Designing a minibinder against an acyltransferase

The target is an acyltransferase, or possibly one domain of it.

Target sequence: MITIGKNFYLNAHCHLLGEITIGNDVLVGPKTIIWGRDHGISKDQLIREQNHIKDPIIIGNDVWIGANVTILKGVKIEDGAVIGAGSVVTKNVPENSICVGNPAKVVKYRS

Starting binder sequence: GSHDVLLVEISKDFSISEAVKAIAKVLSELGVDVLISVNENHLMVSFGDPDVNIDLIEKKFKKALGKDVKIRRLQ

Modelled complex:
């Protein structure tokens, strides 16, 4: 299930998988992957035979996701966040923060 | 399966972002899990569940997107 609010901009070469909620006024740069599920990785079973692990991705309002970003399952990106290009987002992103890197870290806040 | 991808070709008068939004709404109403892959002038919708009614989905996509798109099945 994917739900998307108003004034959504999605650039080319993006991939959306899993349960994703996107709010209003969200910009997504090209080559970005929003990936709301993974395989189980228990060593007791073949990976391809393990059930998917699903956690919703929740993206708030007034969010800018740069180019070539990877957002993993269960991440909540709060209102006003900015994700720098090339980032891998593995943890929640606070309101009005600017995150970059792999893994993405808060480097400053919008002012 | 052999018909688990829908190719949605977008005319230059139609926003890819609005197409993705419309497609996502249809898929959510039907409870269908998919991969949406976005390119510059087309979308690919890949189905993981072999039991999906692709004929119904295609019909609903055409209704939601109107005459500005062409939809084909890929195998």
């Amino acid at each position: 299930m994917i739900t998307i609010g108003k004034n959504f901009y999605l650039n080319a070469h993006c991939h959306l998988l899993g349960e994703i909620t996107i709010g209003n006024d969200v910009l997504v740069g090209p080559k970005t992957i929003i990936w709301g599920r993974d395989h189980g990785i228990s060593k007791d079973q073949l990976i391809r035979e393990q059930n998917h692990i699903k956690d919703p991705i929740i993206i708030g309002n007034d969010v800018w996701i740069g180019a070539n970003v990877t957002i993993l399952k269960g991440v909540k990106i709060e209102d006003g966040a900015v994700i720098g290009a090339g980032s891998v987002v593995t943890k929640n992103v606070p309101e009005n923060s600017i995150c970059v890197g792999n893994p993405a870290k808060v480097v400053k806040y919008r002012s | 399966g052999s018909h688990d991808v829908l190719l949605v070709e977008i005319s230059k008068d139609f926003s890819i972002s609005e197409a993705v939004k419309a497609i996502a709404k249809v898929l959510s109403e039907l409870g269908v899990d998919v991969l949406i892959s976005v390119n510059e002038n087309h979308l690919m919708v890949s189905f993981g569940d072999p039991d999906v009614n692709i004929d119904l989905i295609e019909k609903k996509f055409k209704k939601a997107l109107g005459k500005d798109v062409k939809i084909r099945r890929l195998q």

All structures and binding effects here are computed, and only experiments could confirm them.

What does N39->G do in the loop after the binder's second strand? Prediction: the candidate binds more tightly and becomes the parent sequence for further substitutions. N39 hydrogen bonds to target H13, whereas glycine only grazes target A12 and H13. Losing a bond does not explain a gain, but glycine may let the loop bend more comfortably.

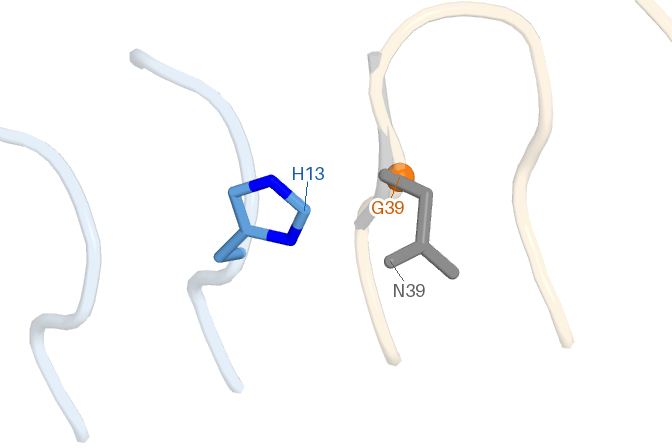
N39->G beside target H13, with the old side chain gray, the new one orange and target residues blue. Here and below, any dashes link polar atoms that lie close in one sampled model; some don't hold up in repeat predictions, and the text doesn't count them.

How does K21->R + G48->F affect binding? Prediction: binding tightens, and both substitutions are carried forward. In the binder's first helix, K21 rests against target I4 and hydrogen bonds to the backbone of G5. Arginine bonds to both backbones and lies along I4, G5 and K6. In a binder loop, F48 meets target L17 and R37, where glycine had no steady contact. Either substitution could supply the gain.

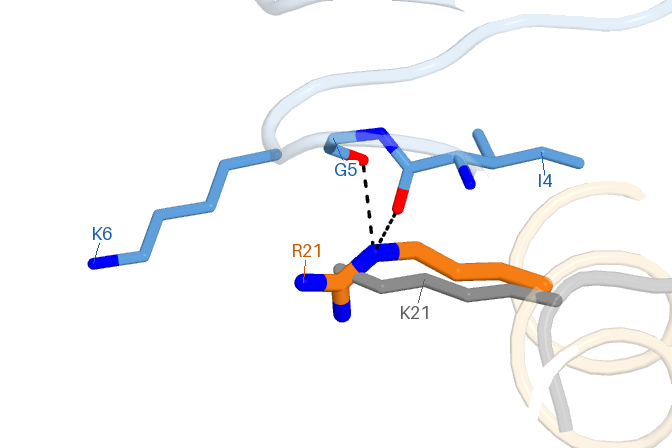
K21->R with target I4, G5 and K6.

What happens with E40->V in the binder loop containing G39? Prediction: binding is about the same, so the parent sequence stays. Glutamate sits against target A12 and H13 and hydrogen bonds to H13, while valine hardly reaches either. That bond appears to contribute little, perhaps because water competes for it.

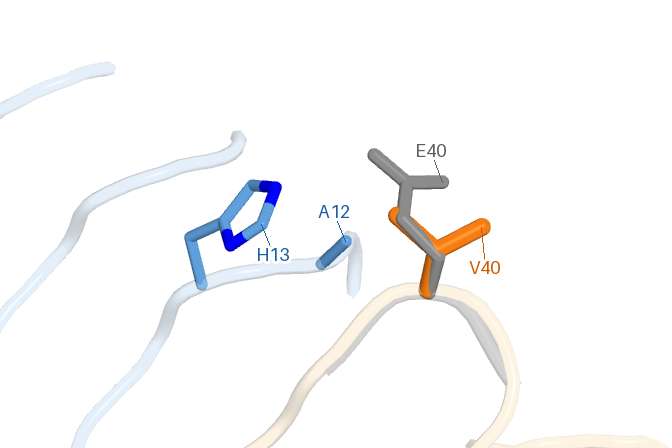
E40->V with target A12 and H13.

How does the binder fare with S17->Y + R21->F + V32->I? Prediction: it binds far more weakly, with no reliable placement on the target, and is discarded. In the parent's first helix, S17 nestles against target F8 and Y9 and hydrogen bonds to the L10 backbone. Tyrosine may be too large there, and phenylalanine cannot make R21's backbone bonds. Loop residue V32 only brushes target M1. The separate effects are unknown.

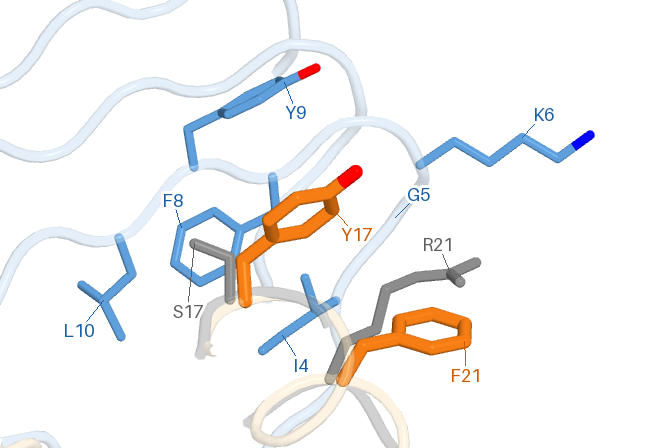
S17->Y and R21->F near target I4, G5, K6, F8, Y9 and L10.

What follows from V20->L + E40->V? Prediction: there is no appreciable change in binding, and neither is kept. In the first helix, leucine extends the contact of position 20 from target L10 to I4 and F8. V40 again gives up the hydrogen bond to target H13. The wider hydrophobic contact brings no evident advantage in this pairing.

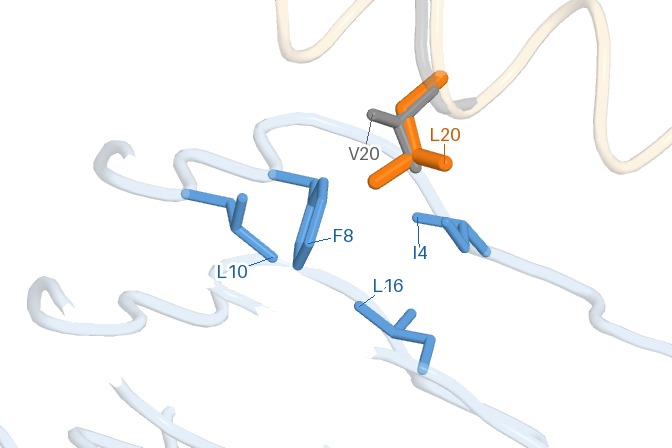
V20->L with target I4, F8, L10 and L16.

What is the effect of S17->F + E18->D + L35->D? Prediction: binding is much weaker, no dependable complex emerges, and the parent sequence stands. Phenylalanine removes the hydroxyl at binder position 17, while its helix neighbor E18 had only skimmed target F8. In the second strand, L35 normally lies against target L17 and W35, a nonpolar surface that probably suits a charged aspartate poorly.

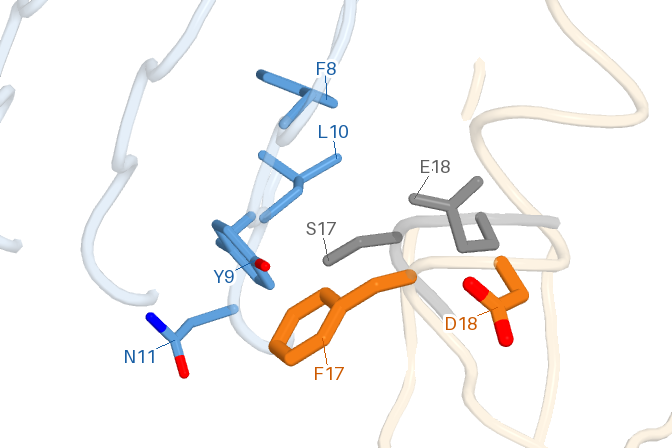
S17->F and E18->D near target F8, Y9, L10 and N11.

Where does L27->P + L35->F + F48->L leave the binder? Prediction: it binds far more weakly and is set aside. Binder F35 adds target H15 and L16 to its contacts, but L48 retains only target R37, losing L17. Elsewhere, binder V34 gains target I2 and V20 loses L10. Position 27 has no steady target contact before or after, yet proline could distort the first helix and so affect the interface indirectly.

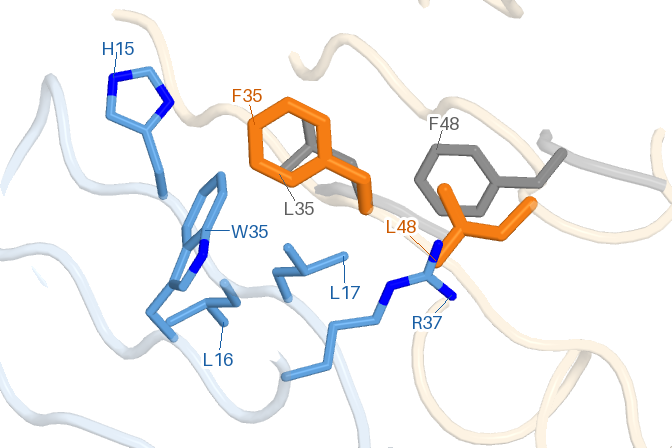
L35->F and F48->L with target H15, L16, L17, W35 and R37.

What does V20->L do alone? Prediction: binding stays essentially level, and the parent sequence keeps valine. Leucine again reaches target I4 and F8 as well as L10. This hydrophobic patch seems to accept the longer side chain without rewarding it.

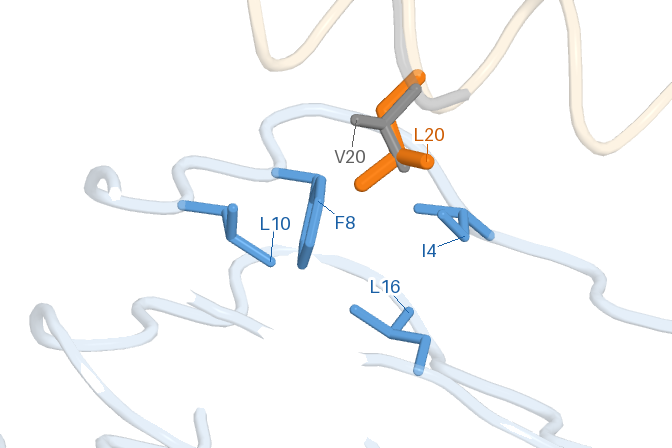
V20->L beside target I4, F8, L10 and L16.

How does V34->F in the second strand affect the binder? Prediction: it binds more weakly, so valine stays. V34 lightly touches target L16, L17 and G18, whereas phenylalanine settles against target I2. Binder I36 loses its own contact with I2, and E40 loses target A12. The ring may be displacing a useful neighbor.

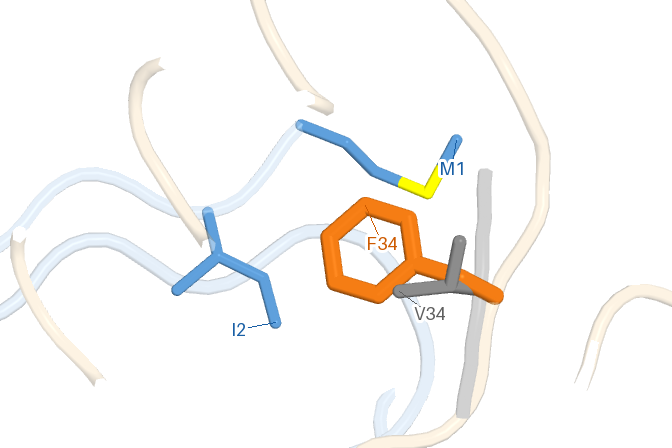
V34->F with target M1 and I2.

What comes of R21->I + S28->Y + I36->V? Prediction: a large loss of binding rules this candidate out. Binder I21 touches target I4 and F8 but cannot make arginine's hydrogen bonds. In the same helix, S28 contacts target M1 and bonds to the I2 backbone; tyrosine touches M1 and T3 without that bond. In the second strand, V36 keeps its backbone pairing with target L16 but no longer reaches I2. Any of these losses could matter.

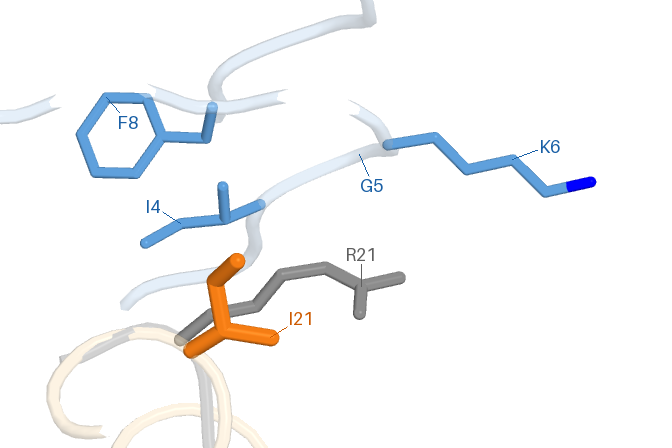
R21->I with target I4, G5, K6 and F8.

How does A24->V + L35->F + F48->Y compare with the parent sequence? Prediction: the candidate binds more weakly and is dropped. In the first helix, V24 adds target I4 to alanine's contact with I2. Binder F35 adds target H15, and Y48 preserves the contacts with L17 and R37. However, binder R21 gains target F8 while losing K6 and its bond to I4, and S28 loses its bond to I2. The added bulk may shift the helix away from these backbone partners.

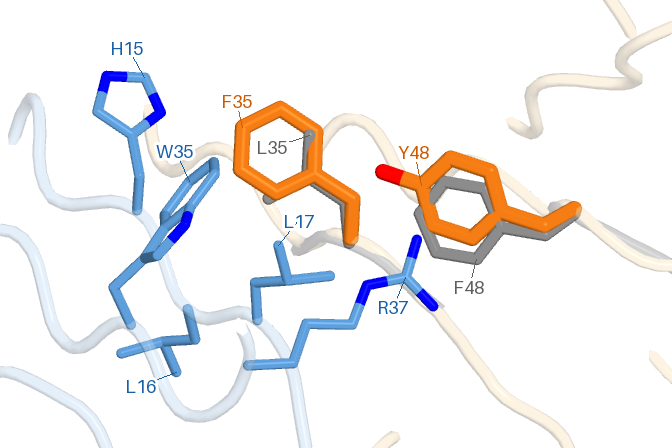
L35->F and F48->Y with target H15, L16, L17, W35 and R37.

What does I57->V do in the binder's second helix? Prediction: binding barely changes, and isoleucine is retained. Neither residue makes steady contact with the target, which fits the small effect of removing a methyl group here.

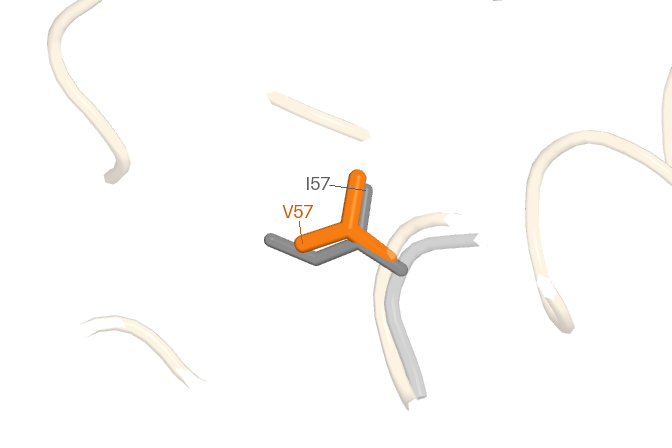
I57->V, with no target residue close enough to be drawn.

What happens with S17->L + V32->F + D33->K? Prediction: binding is far weaker, the binder has no trustworthy position, and nothing is kept. In the parent, loop residue D33 forms salt bridges with target R37 and K54, so lysine would bring like charges together. Leucine also removes the hydroxyl of binder S17, and F32 adds bulk where valine just grazed target M1. Charge repulsion is therefore only one plausible cause.

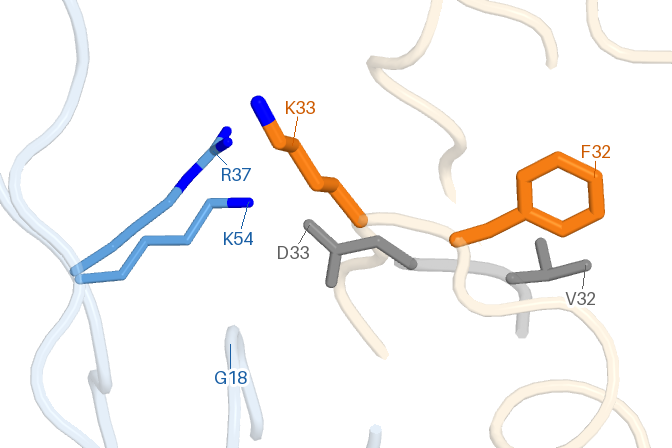
D33->K and V32->F near target G18, R37 and K54.

How does the binder respond to I16->M + S17->E + L35->F? Prediction: it binds much more weakly, with no credible bound arrangement, so the parent sequence continues. Binder I16, in the first helix, had only slight contact with target L10, and F35 enlarges the residue facing target L17 and W35. Every candidate so far that replaces S17 has lost its placement, suggesting a need for serine's small size or hydrogen bond, although other substitutions always came along.

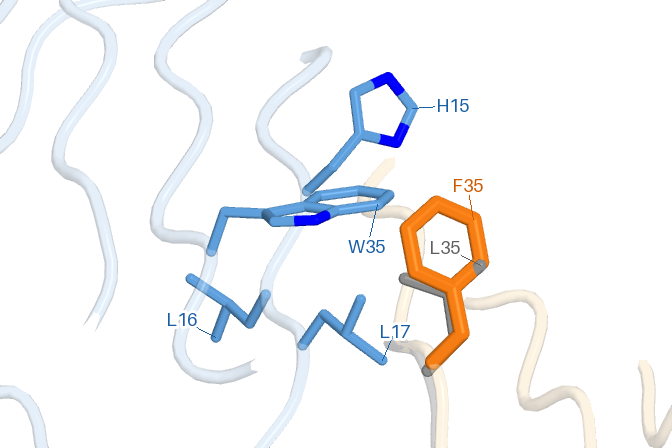
L35->F near target H15, L16, L17 and W35.

What is the result of A24->F + L35->F + E40->R? Prediction: binding falls sharply, the complex cannot be modelled with confidence, and the candidate is discarded. Binder A24 sits against target I2, where a ring may not fit. R40 reverses the charge beside target H13. F35 has appeared in well-defined complexes, so it seems unlikely to explain the lost placement alone.

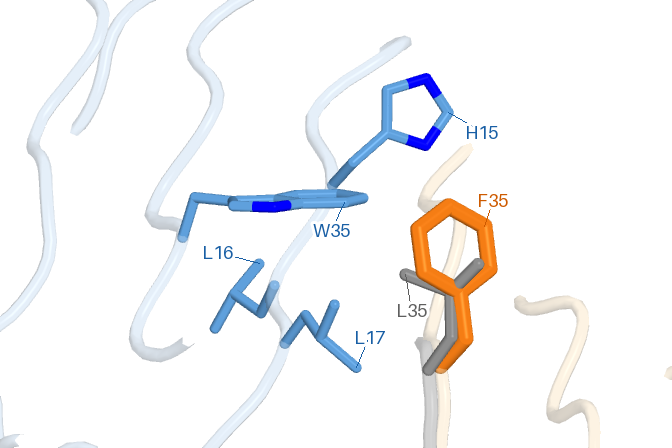
L35->F beside target H15, L16, L17 and W35.

What does L35->V + I36->Q + V38->I do along the second strand? Prediction: the candidate binds far more weakly and is not adopted. Binder V35 keeps target L17 but loses W35, and polar Q36 loses I2. I38, like valine, contacts target L10 and C14. Binder R21 also loses target K6, and S28 its bond to I2. The backbone bonds to target H13, C14 and L16 all survive, suggesting that strand pairing needs support from hydrophobic side chains.

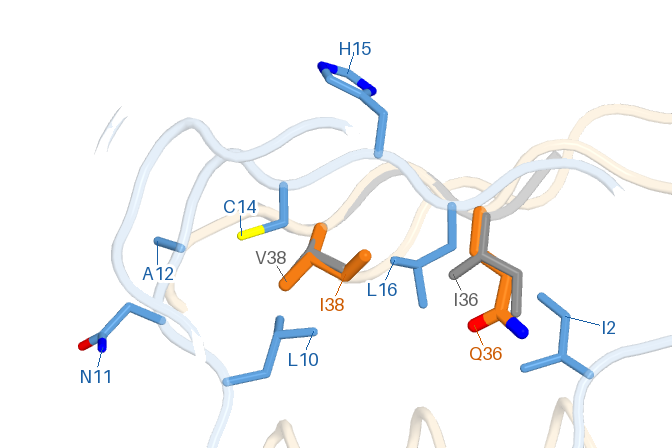
V38->I and I36->Q with target I2, L10, C14, H15 and L16.

How does V20->Y + S28->Y + D33->G fare? Prediction: binding is much weaker, leaving the parent sequence in place. Binder Y20 spreads over target I4, F8, L10 and L16. Y28 touches target I2 and E19 but lacks serine's backbone bond, and G33 forfeits the salt bridges. Binder S17 gains a bond to the target F8 backbone but loses Y9, while R21 loses its packing against G5 and K6. The new aromatic contacts apparently cannot offset these losses.

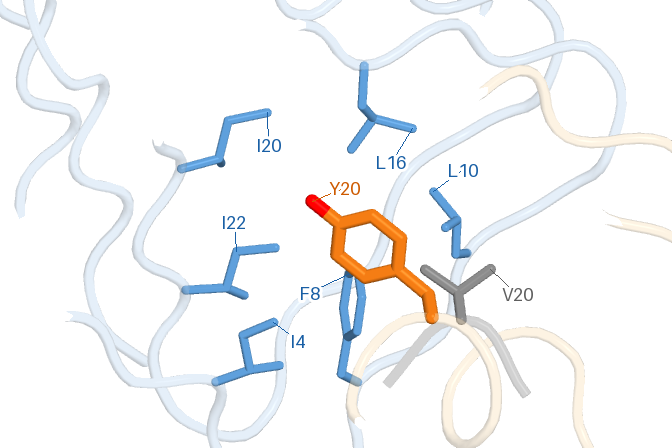
V20->Y with target I4, F8, L10 and L16.

What is the effect of V20->L + H42->S + S46->E? Prediction: the candidate binds more tightly, and all three substitutions are kept. Binder L20 again adds target I4 and F8 to L10, though alone it made no clear difference. Positions 42 and 46, in the third strand, have no steady target contact before or after. The contacts leave the gain unexplained; an effect on the binder's fold or charge is possible.

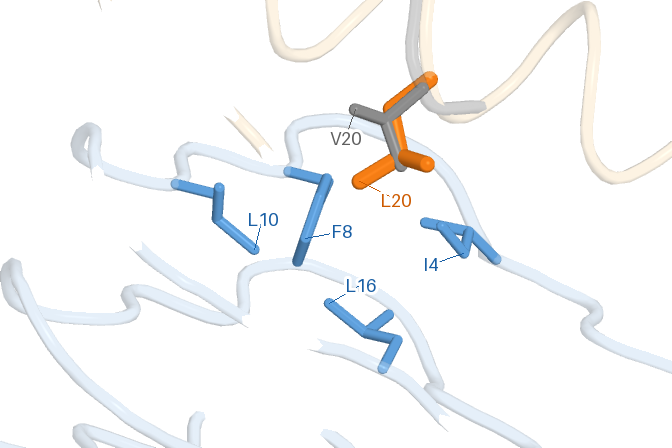
V20->L against target I4, F8, L10 and L16.

This candidate is the best overall, and is predicted to bind far more tightly than the starting design. It carries V20->L + K21->R + N39->G + H42->S + S46->E + G48->F.

Final binder sequence: GSHDVLLVEISKDFSISEALRAIAKVLSELGVDVLISVGENSLMVEFFDPDVNIDLIEKKFKKALGKDVKIRRLQ

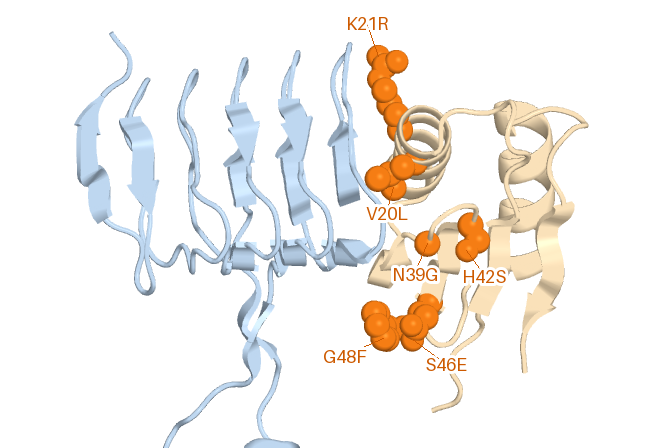
The final complex, with the target pale blue, the binder pale orange and side chains that differ from the start as orange spheres.

The predictions favor a binder that lays a helix and a strand against this target. In the helix, they favor small serines at 17 and 28 and arginine at 21, hydrogen bonding to the target backbone at L10, I2, I4 and G5. Between them, a small A24 meets target I2, and valine or leucine at 20 covers L10.

In the strand, binder I36 and V38 pair with the target backbone and cover I2, L10 and C14, while S37 hydrogen bonds to target H15. Hydrophobic L35 and F48 suit the surface around target L17, W35 and R37, and acidic D33 complements target R37 and K54. Glycine is favored at binder position 39, whereas 40 accepts glutamate or valine.

The predictions argue against a ring at binder position 34. Less certainly, because the substitutions came in groups, they discourage bulk at 17, 24 and 28, proline in the first helix, loss of R21 or D33, and smaller or polar residues at 35 and 36.